User: The target is a bacterial MmcQ/YjbR family DNA-binding protein: MDRDVRTQVIGRIQSLYGVSPEYLWSSSPDSAVFRHTENGKWFGVLMRVSAEKLPRLRETGTGGTEFVNILNLKCEPELAAALAAGKRGIFPAYHMNKTHWISVCLNGSVSEEELDSLIELSFELTGV

The starting binder is a nanobody: EVQLVESGGGLVQAGGSLRLSCVASGITFKNSLLAWYRQPPGNERDWVATILRSIPLYADSVKGRFTVSRDNAKNTLYLQMNSLEPEDTATYYCWDYSRKIWGQGTLVTVSS

This is the structural model for those sequences.
């Protein structure tokens, strides 16, 4: 379930981009950072967060202790605002700069194909 | 000189279809992140759809009814709009995220 989705995303990013996760926080040991090998810039941050920290997800009635996986991705500011407003499962970034980042909930509301497009966008925006 | 020109707007009855085009001149769309936005009368501009290469993203309000596509050989972005509803009435704009340029817009009016 939660572990399976996390493993799938890590594997997918490694398969598509040759990038392995980095674990940079002792206080959040499962938070995985994905960065470009050449320039060191981050293009993804995989985290597990309480559903109550994502207000639109909280409205689905998922009780107070439920956790969800999110993938934080870099995005053009105008598109980030548009996605957070108009696309179910996408929120202003948790923990990251909300102008340039989005949080994508990994609960199926954003399709695998759509997720791949957003990851590719983040990768290209942060690349050399 | 760089321009984006939308066309294909018009009056259509609810349930009908329209196809919008956005043609670029002075630039190429290849590898551009492109979008359609719309501005309903008296309201702010709303996001409709975005396409990077071939994989689209849609606002929830249009998903399943609208299809965005691109033809790089014709330097053209398309929006196929099916099952149109009165709330789809708006001026539709083409947007190039890379260059930060808008088209002039094409008006779509959906009558009940």
């Amino acid at each position: 379930m939660d572990r399976d989705v996390r493993t799938q995303v890590i594997g997918r990013i490694q398969s598509l981009y040759g990038v392995s996760p980095e674990y940079l926080w002792s206080s959040s040991p499962d938070s995985a950072v994905f960065r470009h090998t050449e320039n060191g810039k981050w293009f993804g941050v995989l985290m597990r967060v309480s559903a109550e920290k994502l207000p639109r997800l909280r409205e689905t009635g998922t009780g107070g202790t439920e956790f969800v996986n999110i993938l934080n991705l870099k995005c053009e500011p105008e598109l980030a605002a548009a996605l957070a407003a108009g696309k179910r499962g996408i929120f202003p970034a948790y923990h990251m700069n909300k102008t340039h980042w989005i949080s994508v909930c990994l609960n199926g509301s954003v399709s695998e194909e759509e997720l791949d497009s957003l990851i590719e966008l983040s990768f290209e925006l942060t690349g050399v | 000189e760089v321009q984006l020109v939308e066309s294909g707007g018009g009056l259509v009855q609810a349930g009908g279809s329209l196809r919008l085009s956005c043609v670029a001149s002075g630039i190429t769309f290849k590898n551009s992140l492109l979008a359609w936005y719309r501005q309903p009368p008296g309201n702010e501009r709303d996001w409709v759809a975005t396409i990077l290469r071939s994989i689209p993203l849609y606002a929830d309000s249009v998903k399943g009814r609208f299809t965005v596509s691109r033809d790089n050989a014709k330097n053209t972005l398309y929006l196929q709009m099916n099952s149109l509803e009165p709330e789809d009435t708006a001026t539709y704009y083409c947007w190039d995220y890379s260059r930060k340029i808008w088209g002039q817009g094409t008006l779509v009016t959906v009558s009940s």

Where do they meet?

Reply: On a mostly helical face of the target, where L79, A82, L83, L118 and L121 offer nonpolar surface alongside acidic E76, E78, E114, E120 and E124 and the G86–R88 stretch. Numbering is sequential along each chain, with no antibody scheme. All structures and outcomes here are computed predictions, untested by experiment. Each design is compared with the best so far, called the reference.

User: The binder's L33, in CDR1, rests on target L121, and its I55, in CDR2, on E113 and S117. Does L33V+I55L disrupt association?

Reply: Yes, predicted association is weaker. V33 still reaches L121, but L55 keeps only S117. Reduced packing may be the cost, though either swap could be responsible.

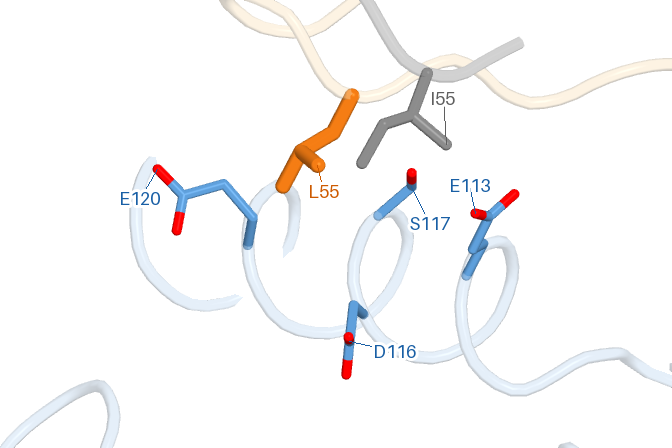
I55L near target E113, D116, S117 and E120, with the old side chain gray, the new one orange and target residues blue. The close-ups each come from a single predicted structure, whose polar contacts are dashed; the text follows the consensus of the predictions, so the two can differ.

User: A59 in the binder's CDR2 grazes target G86. Tell me what A59T does to affinity.

Reply: It leaves predicted affinity about unchanged, so A59 stays. T59 hydrogen-bonds to the G86 backbone, perhaps only replacing bonds to water.

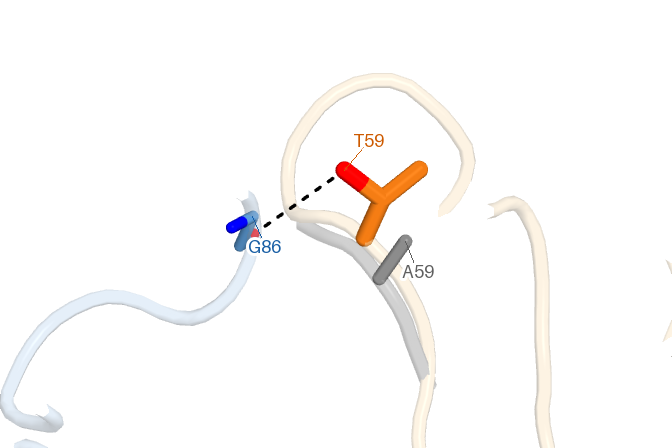
A59T beside target G86.

User: Binder L33 contacts target L121, while Y97 in CDR3 lies against E76, E78 and L79. How does L33T+Y97F look?

Reply: Promising: predicted binding improves, and this becomes the reference. T33 only brushes E76 and L79, F97 keeps E78 and L79, and binder L52 takes over target L118 from binder L57. Shedding tyrosine's hydroxyl may suit the nonpolar contact, but neither swap is tested alone.

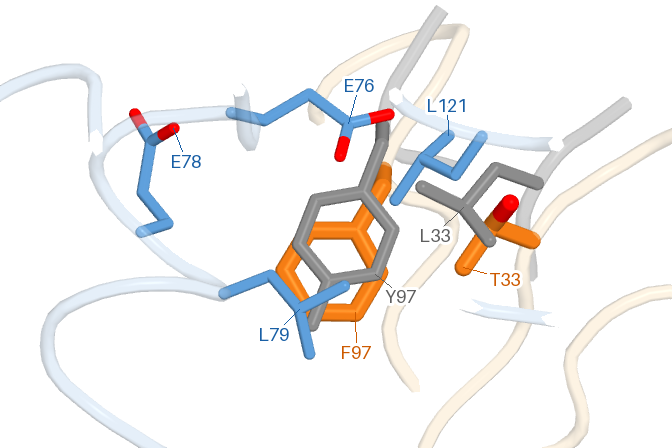
L33T+Y97F with target E76, E78, L79 and L121.

User: Binder T33 skims target E76 and L79, and I55 meets E113 and S117. Does T33Y+I55S improve binding, or is it a liability?

Reply: It's a predicted liability. Y33 reaches L121 and hydrogen-bonds to E124, while S55 makes a backbone hydrogen bond with S117. These polar gains may not repay the loss of isoleucine's packing, though the tyrosine could also be at fault.

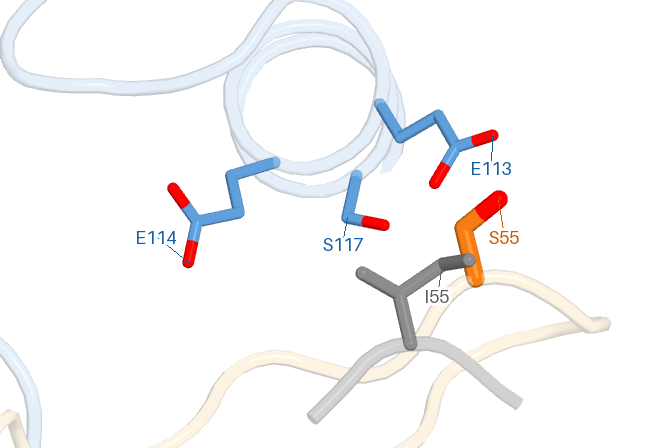
I55S near target E113, E114 and S117.

User: T50 in the binder's CDR2 sits against target L79. Compared with the reference, does T50L bind better?

Reply: No, predicted binding declines. L50 has no lasting target contact, and binder D60 loses its packing against target R88. Leucine is more hydrophobic, but its shape apparently fits this spot poorly.

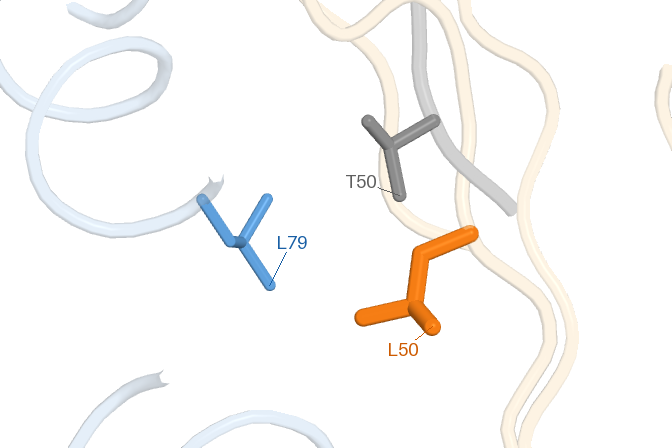
T50L beside target L79.

User: P56 in the binder's CDR2 only just reaches target E114. Does P56K disrupt association?

Reply: No, association is predicted to strengthen, making this the reference. K56 holds no stable contact itself, but its neighbors shift: I55 trades target E113 for E120 and L121, and L57 regains L118, while L52 leaves S117 and L118. Removing proline may let the loop settle better, and a positive charge may suit this acidic face.

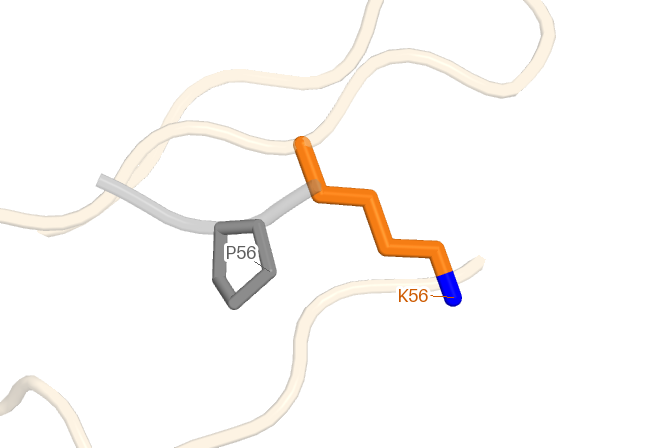
P56K, with no target residue near enough to draw.

User: Binder T50 touches target L79, and K100 in CDR3 forms a salt bridge with E78. What does T50Y+K100N do to affinity?

Reply: It lowers predicted affinity sharply. Y50 reaches L79 and L121, N100 loses the bridge, and binder L52 comes off L121. Binder D60 also approaches the like-charged target E114. This design alone cannot apportion the loss between the swaps.

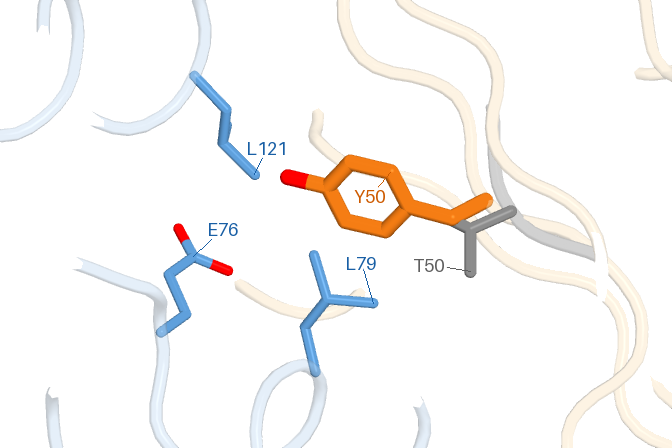
T50Y with target E76, L79 and L121.

User: Binder I55 now lies across target S117, E120 and L121, and K100 pairs with E78. How does I55P+K100N look?

Reply: Very poor; predicted binding deteriorates greatly. No reliable bound arrangement emerges, so there are no new contacts to read. Proline could distort CDR2 as well as remove isoleucine's packing, but that is conjecture.

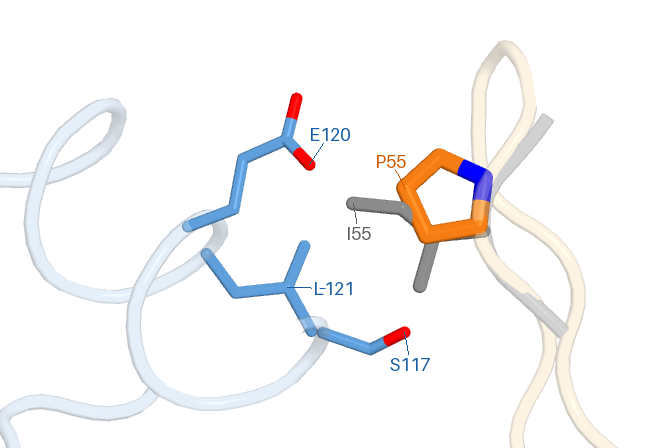
I55P laid onto the reference's pose, near target S117, E120 and L121.

User: R53 in the binder's CDR2 makes a salt bridge with target E124. Is R53L an improvement or a liability?

Reply: A large liability in the prediction. L53 finds no consistent partner. As the only swap, it suggests that arginine's long, charged reach to E124 is an important anchor.

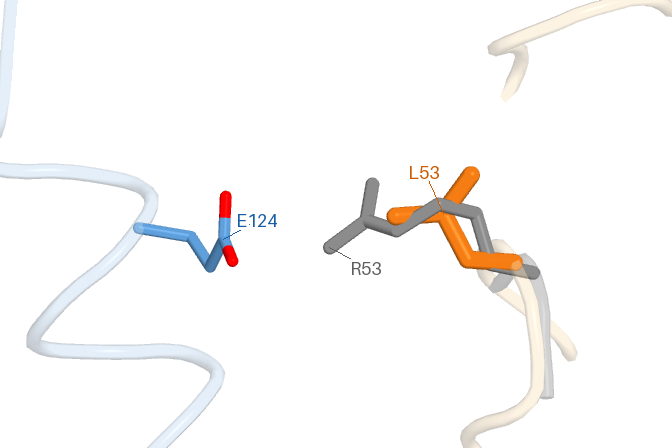
R53L near target E124.

User: S32 in the binder's CDR1 has no regular target contact. Does S32L bind better than the reference?

Reply: No, predicted binding is on a par, and S32 stays. L32 makes no regular contact either, so the extra hydrophobic surface seems to go unused.

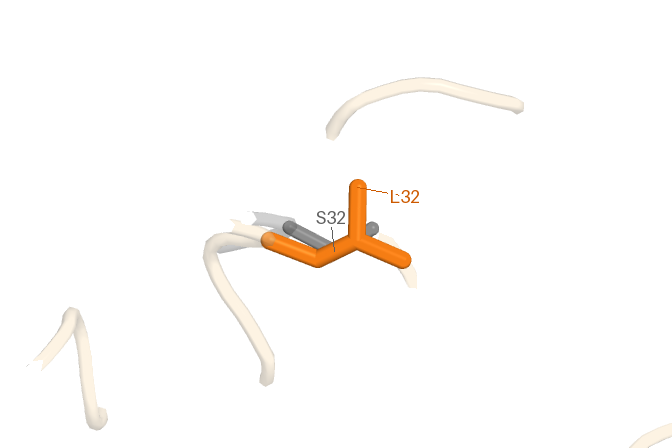
S32L, with no target residue within drawing range.

User: Binder K100 bridges to target E78. Does K100N alone disrupt association?

Reply: No, predicted association is essentially unaffected, and the reference keeps K100. The bridge disappears, while binder W95 picks up E78 and L57 picks up L79, perhaps compensating. This points to T50Y and I55P as the likelier causes of the losses in their pairs with K100N.

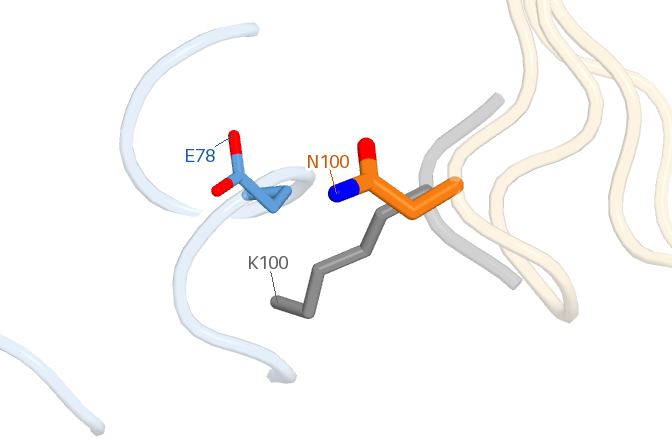
K100N near target E78.

User: Binder T50 contacts target L79, and R53 pairs with E124. Tell me what T50H+R53K does to affinity.

Reply: It lowers predicted affinity greatly. K53 keeps the bridge, H50 reaches L79 and L121, and binder D60 again nears target E114. A polar ring between two leucines may be costly, as with tyrosine, though lysine could also be an inadequate substitute for arginine.

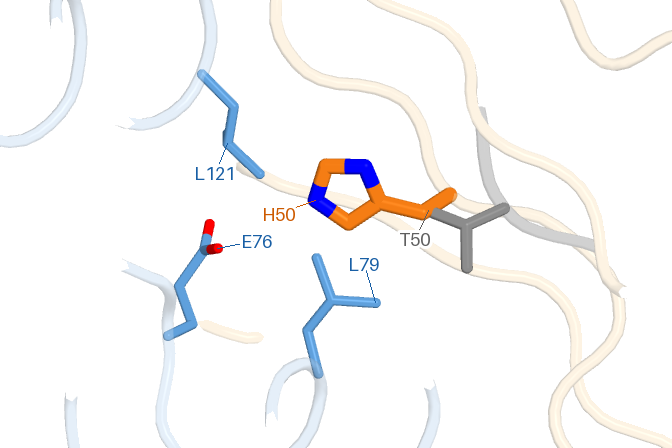
T50H with target E76, L79 and L121.

User: Binder S32 sits clear of the target, while R53 holds E124. How does S32L+R53L look?

Reply: Very poor, with a large predicted drop in binding. L32 stays unengaged, L53 rests on E113, and binder I55 loses target L121. Given the two single swaps, losing arginine is the probable cause.

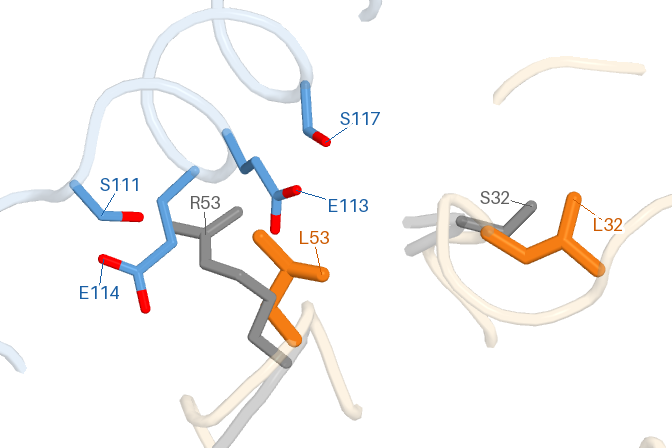
S32L+R53L near target S111, E113, E114 and S117, with the old binder laid onto the new pose.

User: Binder T50 leans on target L79. Does T50F help or hurt?

Reply: Neither; it's predicted to be about neutral, so T50 stays. F50 touches L79 and L121, while binder L52 loses L121, possibly an even trade. A ring evidently fits, which suggests that polarity rather than bulk troubles tyrosine and histidine here.

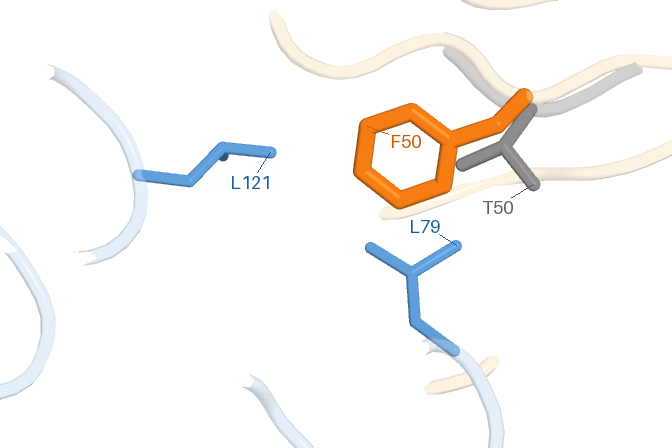
T50F with target L79 and L121.

User: In the current reference, neither K30 nor T33 in the binder's CDR1 keeps a target contact. Does K30E+T33M bind better?

Reply: Yes, predicted binding improves, and this is the new reference. M33 reaches target L79, and binder framework W47 gains target K87, while E30 makes no persistent contact. Flexible, nonpolar methionine plausibly fills space beside the leucine, but a contribution from E30 cannot be excluded.

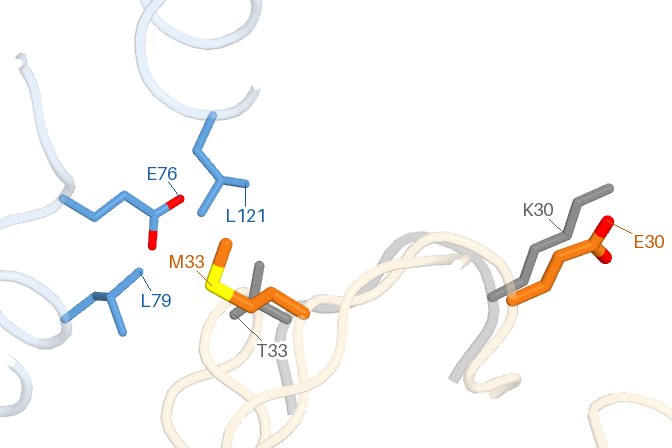
K30E+T33M with target E76, L79 and L121.

User: Binder I55 covers target S117, E120 and L121. Does I55K disrupt association?

Reply: Yes, predicted association weakens, so I55 stays. K55 keeps S117 and E120 and adds a salt bridge to E120, but loses L121. The nonpolar contact appears to be worth more than the charge pair.

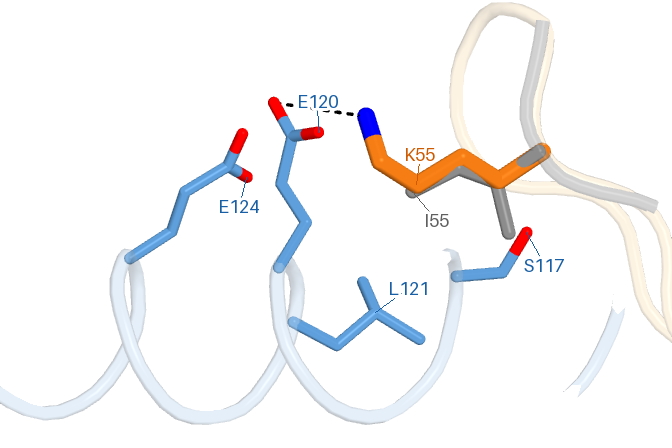
I55K with target S117, E120, L121 and E124.

User: Which design is best overall?

Reply: The one carrying K30E+L33M+P56K+Y97F. It has a confidently modelled interface and is predicted to bind far better than the starting nanobody.

Its sequence is: EVQLVESGGGLVQAGGSLRLSCVASGITFENSMLAWYRQPPGNERDWVATILRSIKLYADSVKGRFTVSRDNAKNTLYLQMNSLEPEDTATYYCWDFSRKIWGQGTLVTVSS

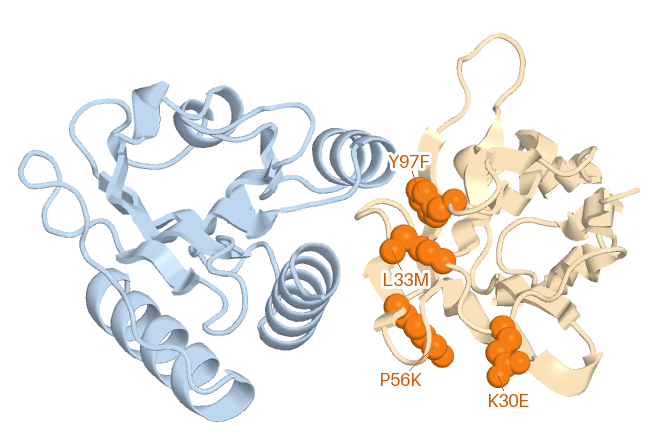
The final complex, with the target pale blue, the binder pale orange and side chains that differ from the start as orange spheres.

User: What does this target want from a binder?

Reply: The predictions favor nonpolar cover for its leucines and a positive partner for E124. In the binder, that means arginine at 53 and isoleucine at 55, against target S117, E120 and L121, with L57 on L118. Target L79 is served by binder M33, T50 and F97, although M33 and F97 each arrive with another swap. Position 50 also tolerates phenylalanine, and lysine is favored over proline at 56, apparently indirectly.

The binder's W47 covers target A82 and L83, its Y58 and D60 hold the G86–R88 stretch, and its K63 pairs with E114, but no swap tests these. The swaps tried at 32, 59 and 100 make little predicted difference alone.

The predictions argue against leucine at 50 or 53 and lysine at 55. Less certainly, because they come in pairs, they disfavor polar rings at 50 and leucine, serine or proline at 55. An extra hydrogen bond or salt bridge is not enough to raise predicted affinity here, particularly when it displaces nonpolar packing.